How does a small helical protein hold on to a surface that is part oily and part acidic? Nonpolar side chains favor being covered, while carboxylates are costly to take out of water unless they find a polar partner. Both kinds line this site on a carboxypeptidase-like protein from Flavobacteriaceae, whose sequence here may represent a single domain.

Target sequence: MKHIFLIFAFLSSAIMFAQDGATIKGNVLDLEANNTPLEMARVSIKETGDKTISDQEGNFTLKGLNPGTYTVSLSFVGYETKTIEVNVAANHTTQIKESLGANTLSLDALMLTLASSDKNETATITTASN

The starting minibinder has 65 residues, two helices and no reliably predicted binding position.

Starting sequence: SEMIRYMMLVFRKLKRILIKRLEEDPDLSPEQRQAIIFAIRIIIEILEILEKLEKEEEKKEGNNN

All the structures and binding outcomes here come from computation, and none is measured. Each design makes substitutions in the baseline, the best binder so far, and is compared with it.

## Design 1: positions 18 and 42

What happens with L18F in the first helix and I42V in the second? The design ranks better and becomes the baseline. A definite pose appears, with Phe18 against the target's Leu107 and Met111, and Val42 against its Leu114. A broad aromatic ring plausibly suits this nonpolar helix face, although either substitution could be responsible.

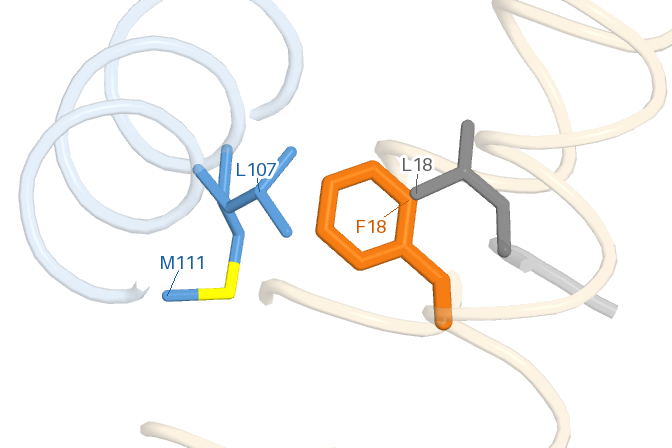
L18F beside the target's Leu107 and Met111, with the old side chain gray, the new one orange and target residues blue. Dashes in these pictures mark polar contacts in a single prediction; the description keeps to bonds found in a majority of the models.

## Design 2: positions 7 and 43

Do M7L and I43V, one in each helix, make a difference? The ranking is about the same, so the baseline stays. Neither residue at position 7 holds a contact with the target. The shorter Val43 no longer reaches the target's Leu114, and the binder's Ala35 loses the target's Met111, apparently at little cost.

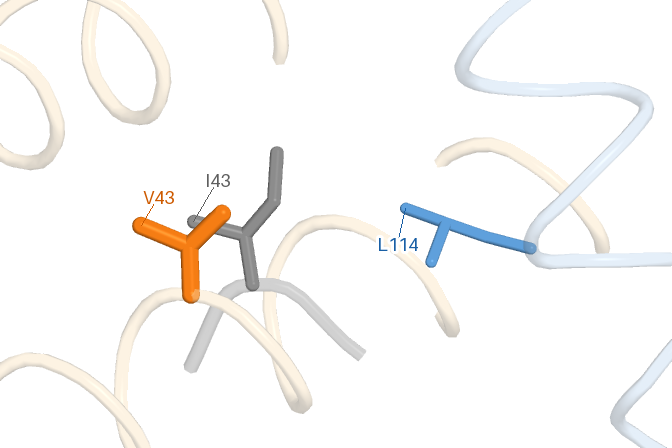
I43V with the target's Leu114.

## Design 3: positions 9 and 20

How does the first helix respond to L9Y and K20D? Predicted affinity decreases sharply, and both are discarded. In the baseline, Leu9 rests on the target's Glu39, Met40 and Phe76, while Lys20 forms a salt bridge and a backbone hydrogen bond with its Glu32. Now no dependable pose remains. Tyrosine may crowd its site, or aspartate may repel the glutamate.

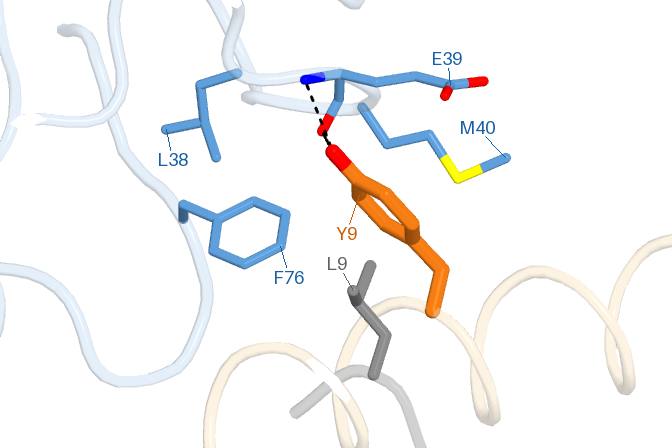
L9Y with the target's Leu38, Glu39, Met40 and Phe76.

## Design 4: positions 16, 21, 45 and 50

What about R16P, R21K, E45M and L50Y together? This design ranks worse and is set aside, its pose uncertain. In the baseline, Arg16 grazes the target's Glu32 and Ala33, Arg21 pairs with its Asp108, and positions 45 and 50 make no lasting contact. Proline lacks the backbone NH that a helix needs, making it a suspect, but four simultaneous substitutions leave the cause open.

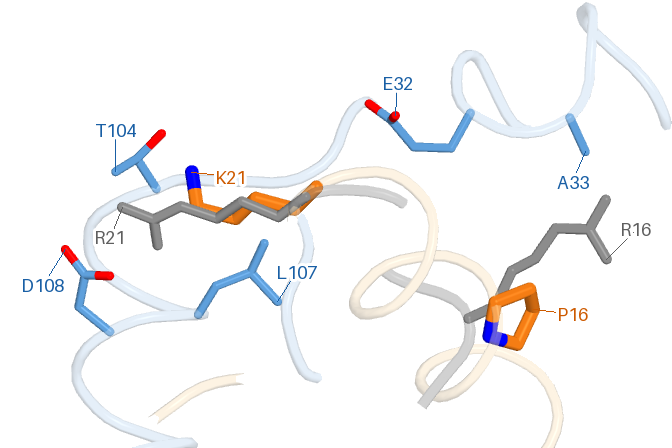
R21K and R16P with the target's Glu32, Ala33, Thr104, Leu107 and Asp108.

## Design 5: positions 20 and 53

Where do K20Y and L53H take the binder? The modelled interaction gets much weaker, so neither is kept. Again the pose is unresolved. Tyrosine cannot reproduce Lys20's charge pairing with the target's Glu32. Leu53 has no stable target contact to lose, though histidine there might disturb the binder's own fold.

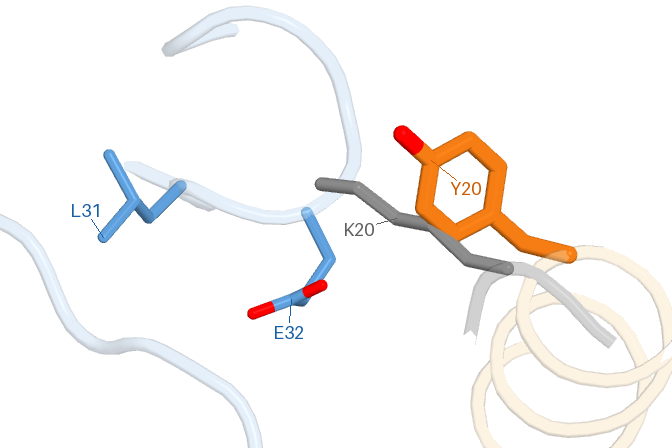
K20Y with the target's Leu31 and Glu32.

## Design 6: positions 38 and 46

What follows from F38A and I46L in the second helix? Predicted affinity increases, giving a new baseline. Ala38 keeps the ring's contact with the target's Ala115 and adds Asp118, while Leu46 brushes its Leu114. The binder's Arg41 now forms a salt bridge with that aspartate, and its Leu14 and Val42 gain the target's Leu110 and Ser117, respectively. Removing bulk may let the helices settle closer. Lys20 loses its salt bridge, so that pairing alone is unlikely to explain designs 3 and 5.

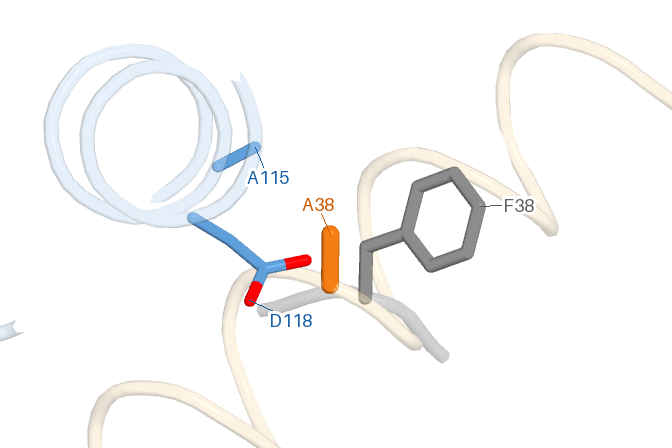
F38A with the target's Ala115 and Asp118.

## Design 7: positions 2 and 43

Does pairing E2M with I43L alter anything? Predicted affinity holds roughly level, and the baseline stands. Glu2 only skims the target's Met40, and Met2 makes no consistent contact here. Leu43 meets the target's Leu114 just as isoleucine does, suggesting that position 43 accepts several aliphatic shapes.

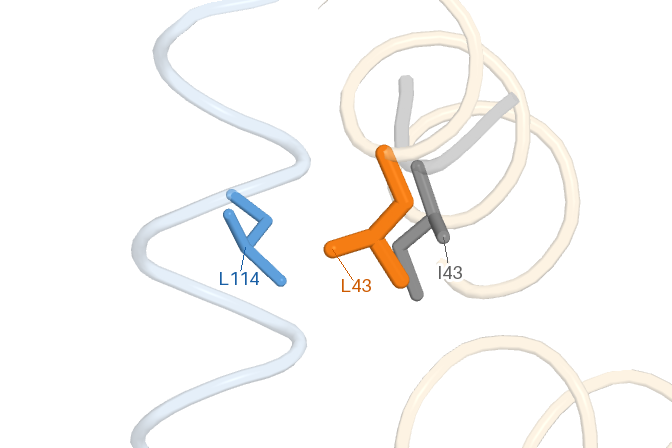
I43L with the target's Leu114.

## Design 8: positions 6 and 32

What do Y6F and Q32R bring? The modelled interaction gets stronger, and both are carried forward. Phe6, lacking tyrosine's hydroxyl, stays on the target's Met40 but loses Val77. Where Gln32 has no regular partner, Arg32 forms a salt bridge with the target's Asp108 and lies against its Met111. Arginine's charged tip and hydrocarbon stem seem suited to an acid bordering a nonpolar patch, although the credit cannot be divided.

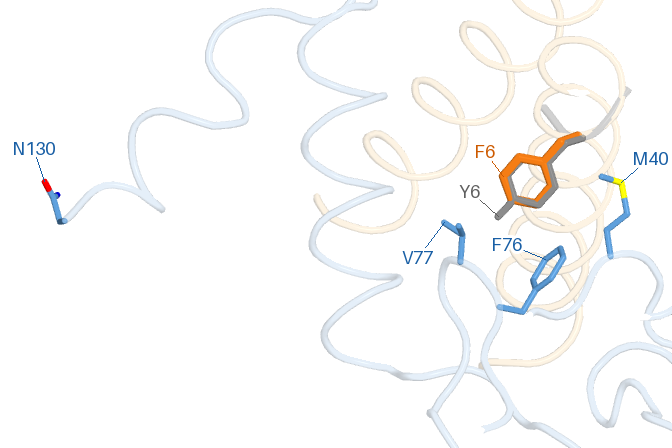
Y6F with the target's Met40, Phe76, Val77 and Asn130.

## Design 9: positions 13 and 21

How do K13R and R21L fare in the first helix? They rank worse and are dropped. Arg13 preserves lysine's contacts with the target's Asp30, Leu38 and Phe76, and adds a hydrogen bond to its Pro37 backbone. Leu21, however, gives up the salt bridge to the target's Asp108, the likelier cause. Elsewhere, Lys20 regains a backbone hydrogen bond to the target's Glu32, and Leu9 leaves the target's Phe76.

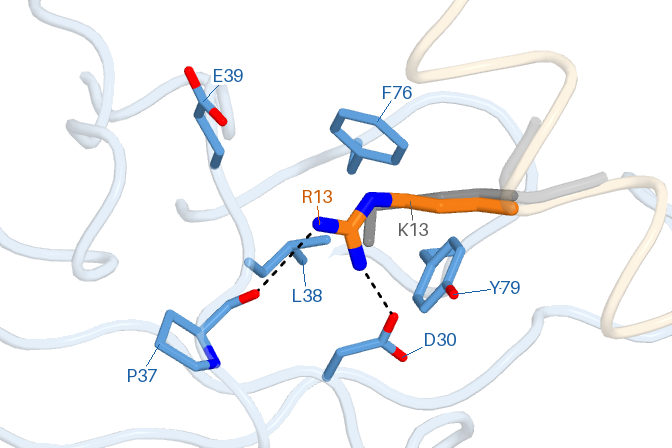
K13R with the target's Asp30, Pro37, Leu38, Glu39, Phe76 and Tyr79.

## Design 10: positions 9 and 45

What is the effect of L9I with E45K? The modelled interaction is about as strong as before, and neither is adopted. Ile9 retains the target's Glu39 and Met40 but not Phe76. Lys45 finds a salt bridge to the target's Asp118 where glutamate has no partner. That acid already pairs with the binder's Arg41, so a second cation may add little.

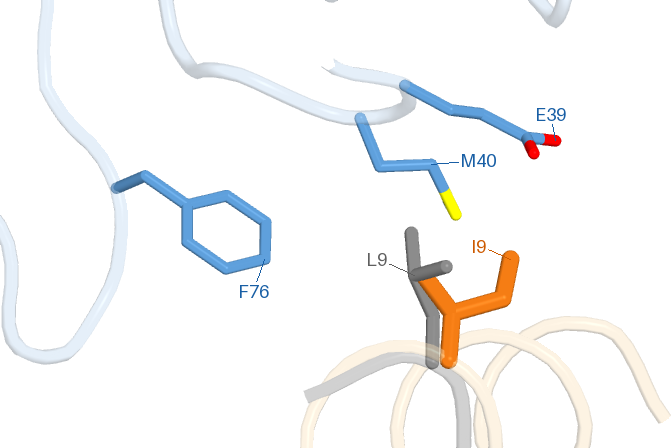
L9I with the target's Glu39, Met40 and Phe76.

## Design 11: positions 9 and 13

And if L9I accompanies K13R? The ranking is essentially unchanged, as is the baseline. Ile9 again loses the target's Phe76, while Arg13 keeps the salt bridge to its Asp30 and adds the Pro37 hydrogen bond. Arginine seems tolerated here, which strengthens the case against R21L in design 9.

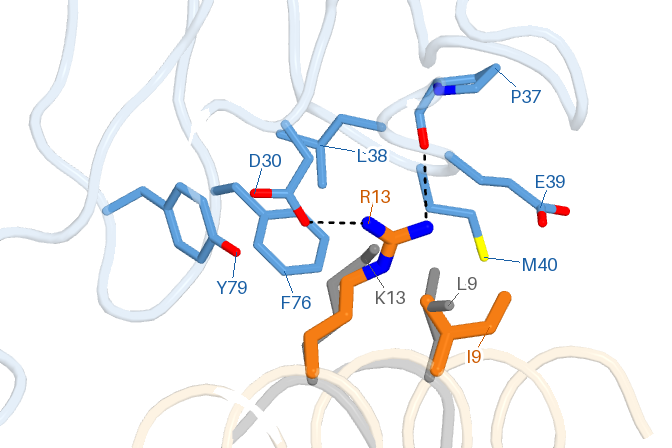
K13R and L9I with the target's Asp30, Pro37, Leu38, Glu39, Met40, Phe76 and Tyr79.

## Design 12: positions 6 and 42

What if F6Y and V42I restore two starting residues? Predicted affinity decreases, so Phe6 and Val42 remain. Tyr6 actually extends from the target's Met40 to its Arg42, Phe76 and Val77. The binder's Ile42 keeps valine's partners, the target's Leu114, Ser117 and Asp118, and its Ala39 gains Leu114. These contacts do not explain the decline; a buried hydroxyl or a crowding methyl group is only a guess.

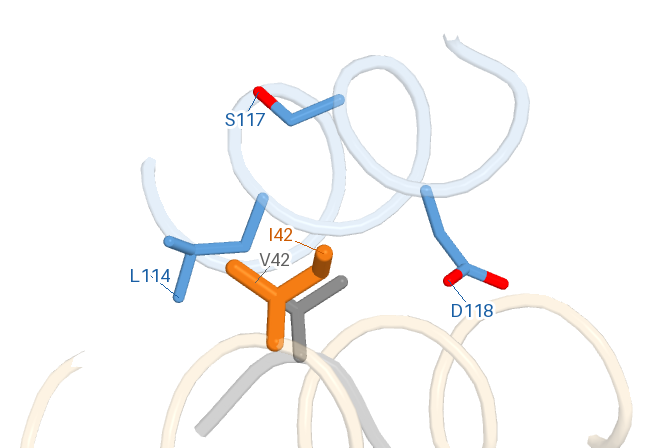
V42I with the target's Leu114, Ser117 and Asp118.

## Design 13: positions 2, 9, 36 and 48

What comes of combining E2M, L9I, I36L and E48A? The design ranks better, and all four enter the baseline. Met2 now packs against the target's Met40, which glutamate hardly reaches. Ile9 touches the target's Glu39 and Met40 without Phe76, Leu36 keeps isoleucine's contact with its Met111, and position 48 remains unengaged. Better nonpolar cover is plausible, but E2M and L9I both appear in earlier neutral designs, so no single substitution earns the credit.

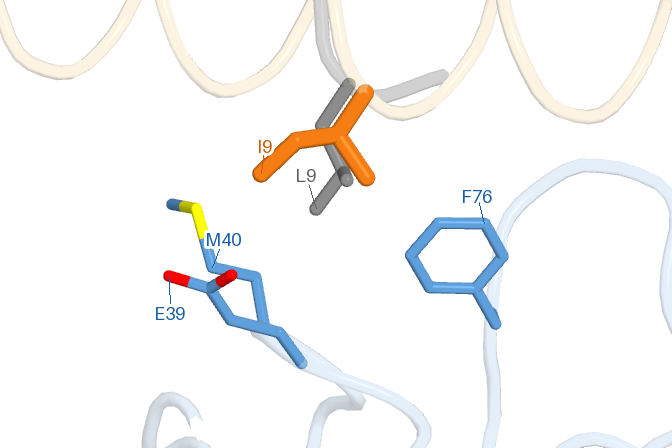
L9I with the target's Glu39, Met40 and Phe76.

## Design 14: positions 10 and 18

How does the binder take V10A and F18L? It ranks far worse, and the baseline is retained. Ala10 keeps the target's Phe76 but loses Val77, while Leu18 keeps its Met111 but loses Leu107. Both substitutions shrink a side chain in the first helix, and either could leave a nonpolar patch poorly covered.

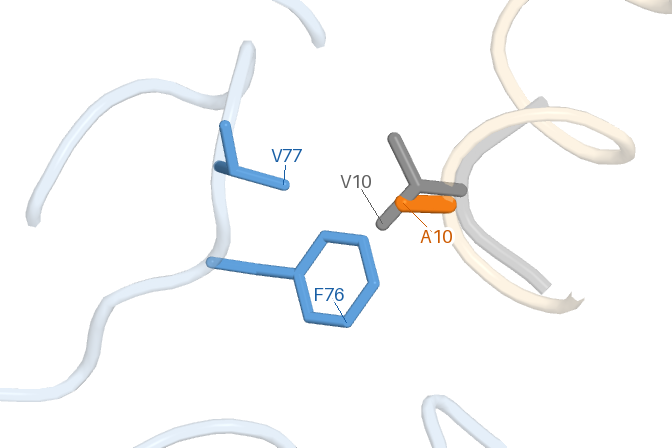
V10A with the target's Phe76 and Val77.

## Design 15: positions 10 and 14

What happens when V10A comes with L14I? The modelled interaction gets stronger, and this becomes the baseline. Ala10 again touches only the target's Phe76, but Ile14 adds its Leu107 to the existing Leu110 contact. The binder's Phe6 gains the target's Phe76, and its Ala39 gains the target's Leu114. Since alanine is acceptable here, F18L is the probable cause in design 14, though Ile14 may also be compensating.

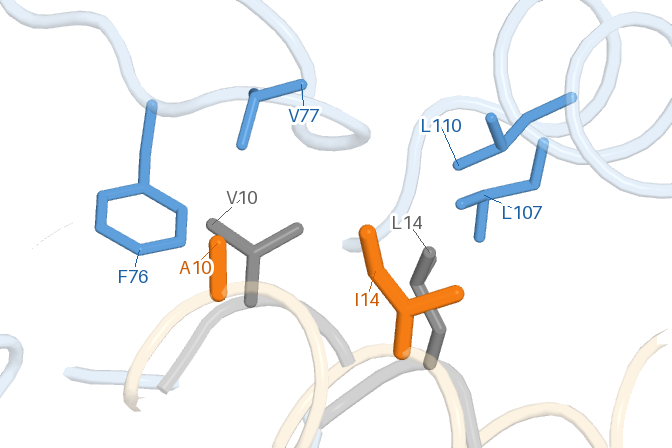
L14I and V10A with the target's Phe76, Val77, Leu107 and Leu110.

## Design 16: positions 13 and 63

Does K13R matter alongside N63G, near the end of the second helix? Predicted affinity stays about the same, and neither is kept. Position 63 has no persistent target contact either way. Arg13 repeats lysine's contacts, including the salt bridge to the target's Asp30, and its extra hydrogen bond to Pro37 again brings no evident benefit.

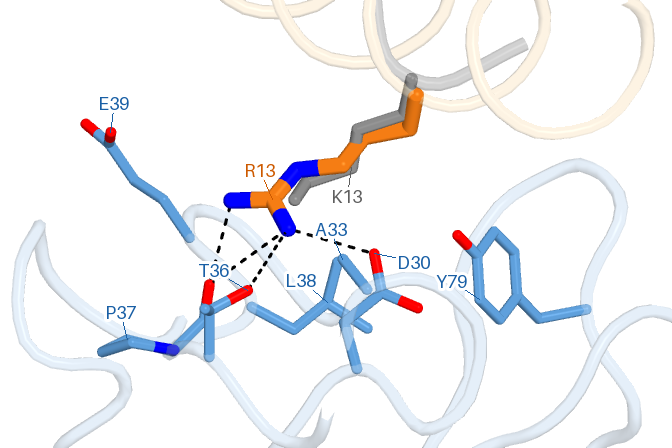
K13R with the target's Asp30, Ala33, Thr36, Pro37, Leu38, Glu39 and Tyr79.

## Design 17: positions 6 and 35

What results from F6H and A35M? Predicted affinity decreases steeply, leaving the baseline in place. The binder shifts: His6 loses the target's Met40, Phe76 and Val77, and Met35 loses alanine's contact with its Met111. The binder's Met2 and Ile9 also leave the target's Met40. Histidine may be too polar for its patch, methionine too long for its space, or both.

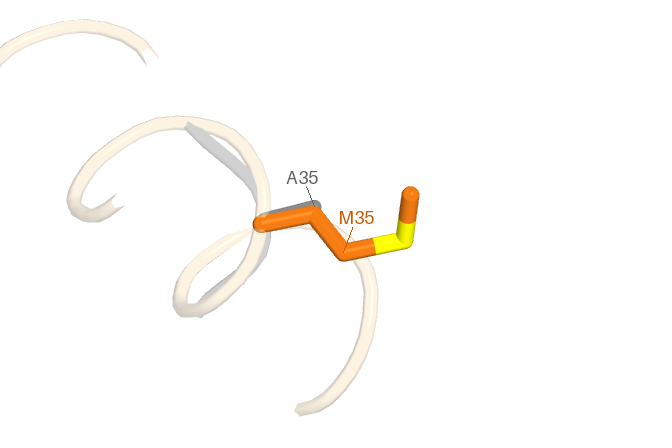
A35M, with the old binder laid onto the new pose and no target residue close enough to draw.

## What the target wants

The best binder overall is design 15, which ranks far better than the start and has a confidently predicted interface.

Its sequence: SMMIRFMMIAFRKIKRIFIKRLEEDPDLSPERRQALIAAIRVIIELLAILEKLEKEEEKKEGNNN

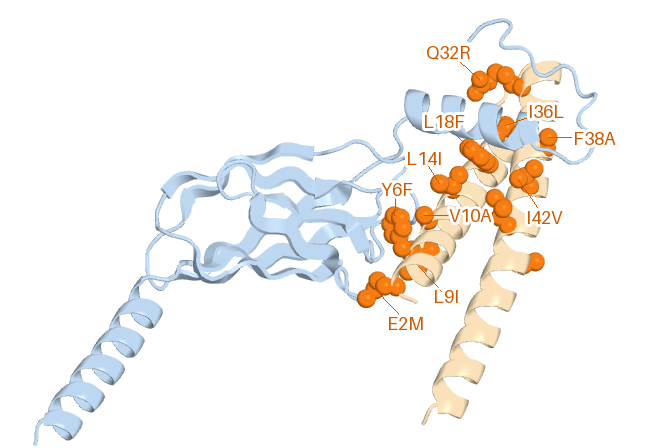
The whole final complex, with the target pale blue, the binder pale orange and side chains that differ from the start as orange spheres.

In the first helix, the predictions favor nonpolar Met2, Phe6, Ile9 and Ala10 over the patch formed by the target's Met40, Phe76 and Val77. Further along, Ile14, Ile17 and Phe18 cover its Leu107, Leu110 and Met111, with the ring at 18 apparently preferable to leucine.

In the second helix, they favor small residues at 35, 38, 39 and 42 and medium aliphatic ones at 36 and 43, facing the target's Met111, Leu114 and Ala115.

Positive side chains meet the surrounding acids: the binder's Arg5 pairs with Glu39, Lys13 with Asp30, Arg21 and Arg32 with Asp108, and Arg41 with Asp118. Arginine also serves at 13.

Although every substitution is tested in company, the predictions argue against polar rings at 6, tyrosine at 9, proline at 16, aspartate or tyrosine at 20, loss of the charge at 21, and bulk at 35 or 38. They favor close nonpolar fit bordered by paired charges, and additional contacts alone do not ensure a better ranking.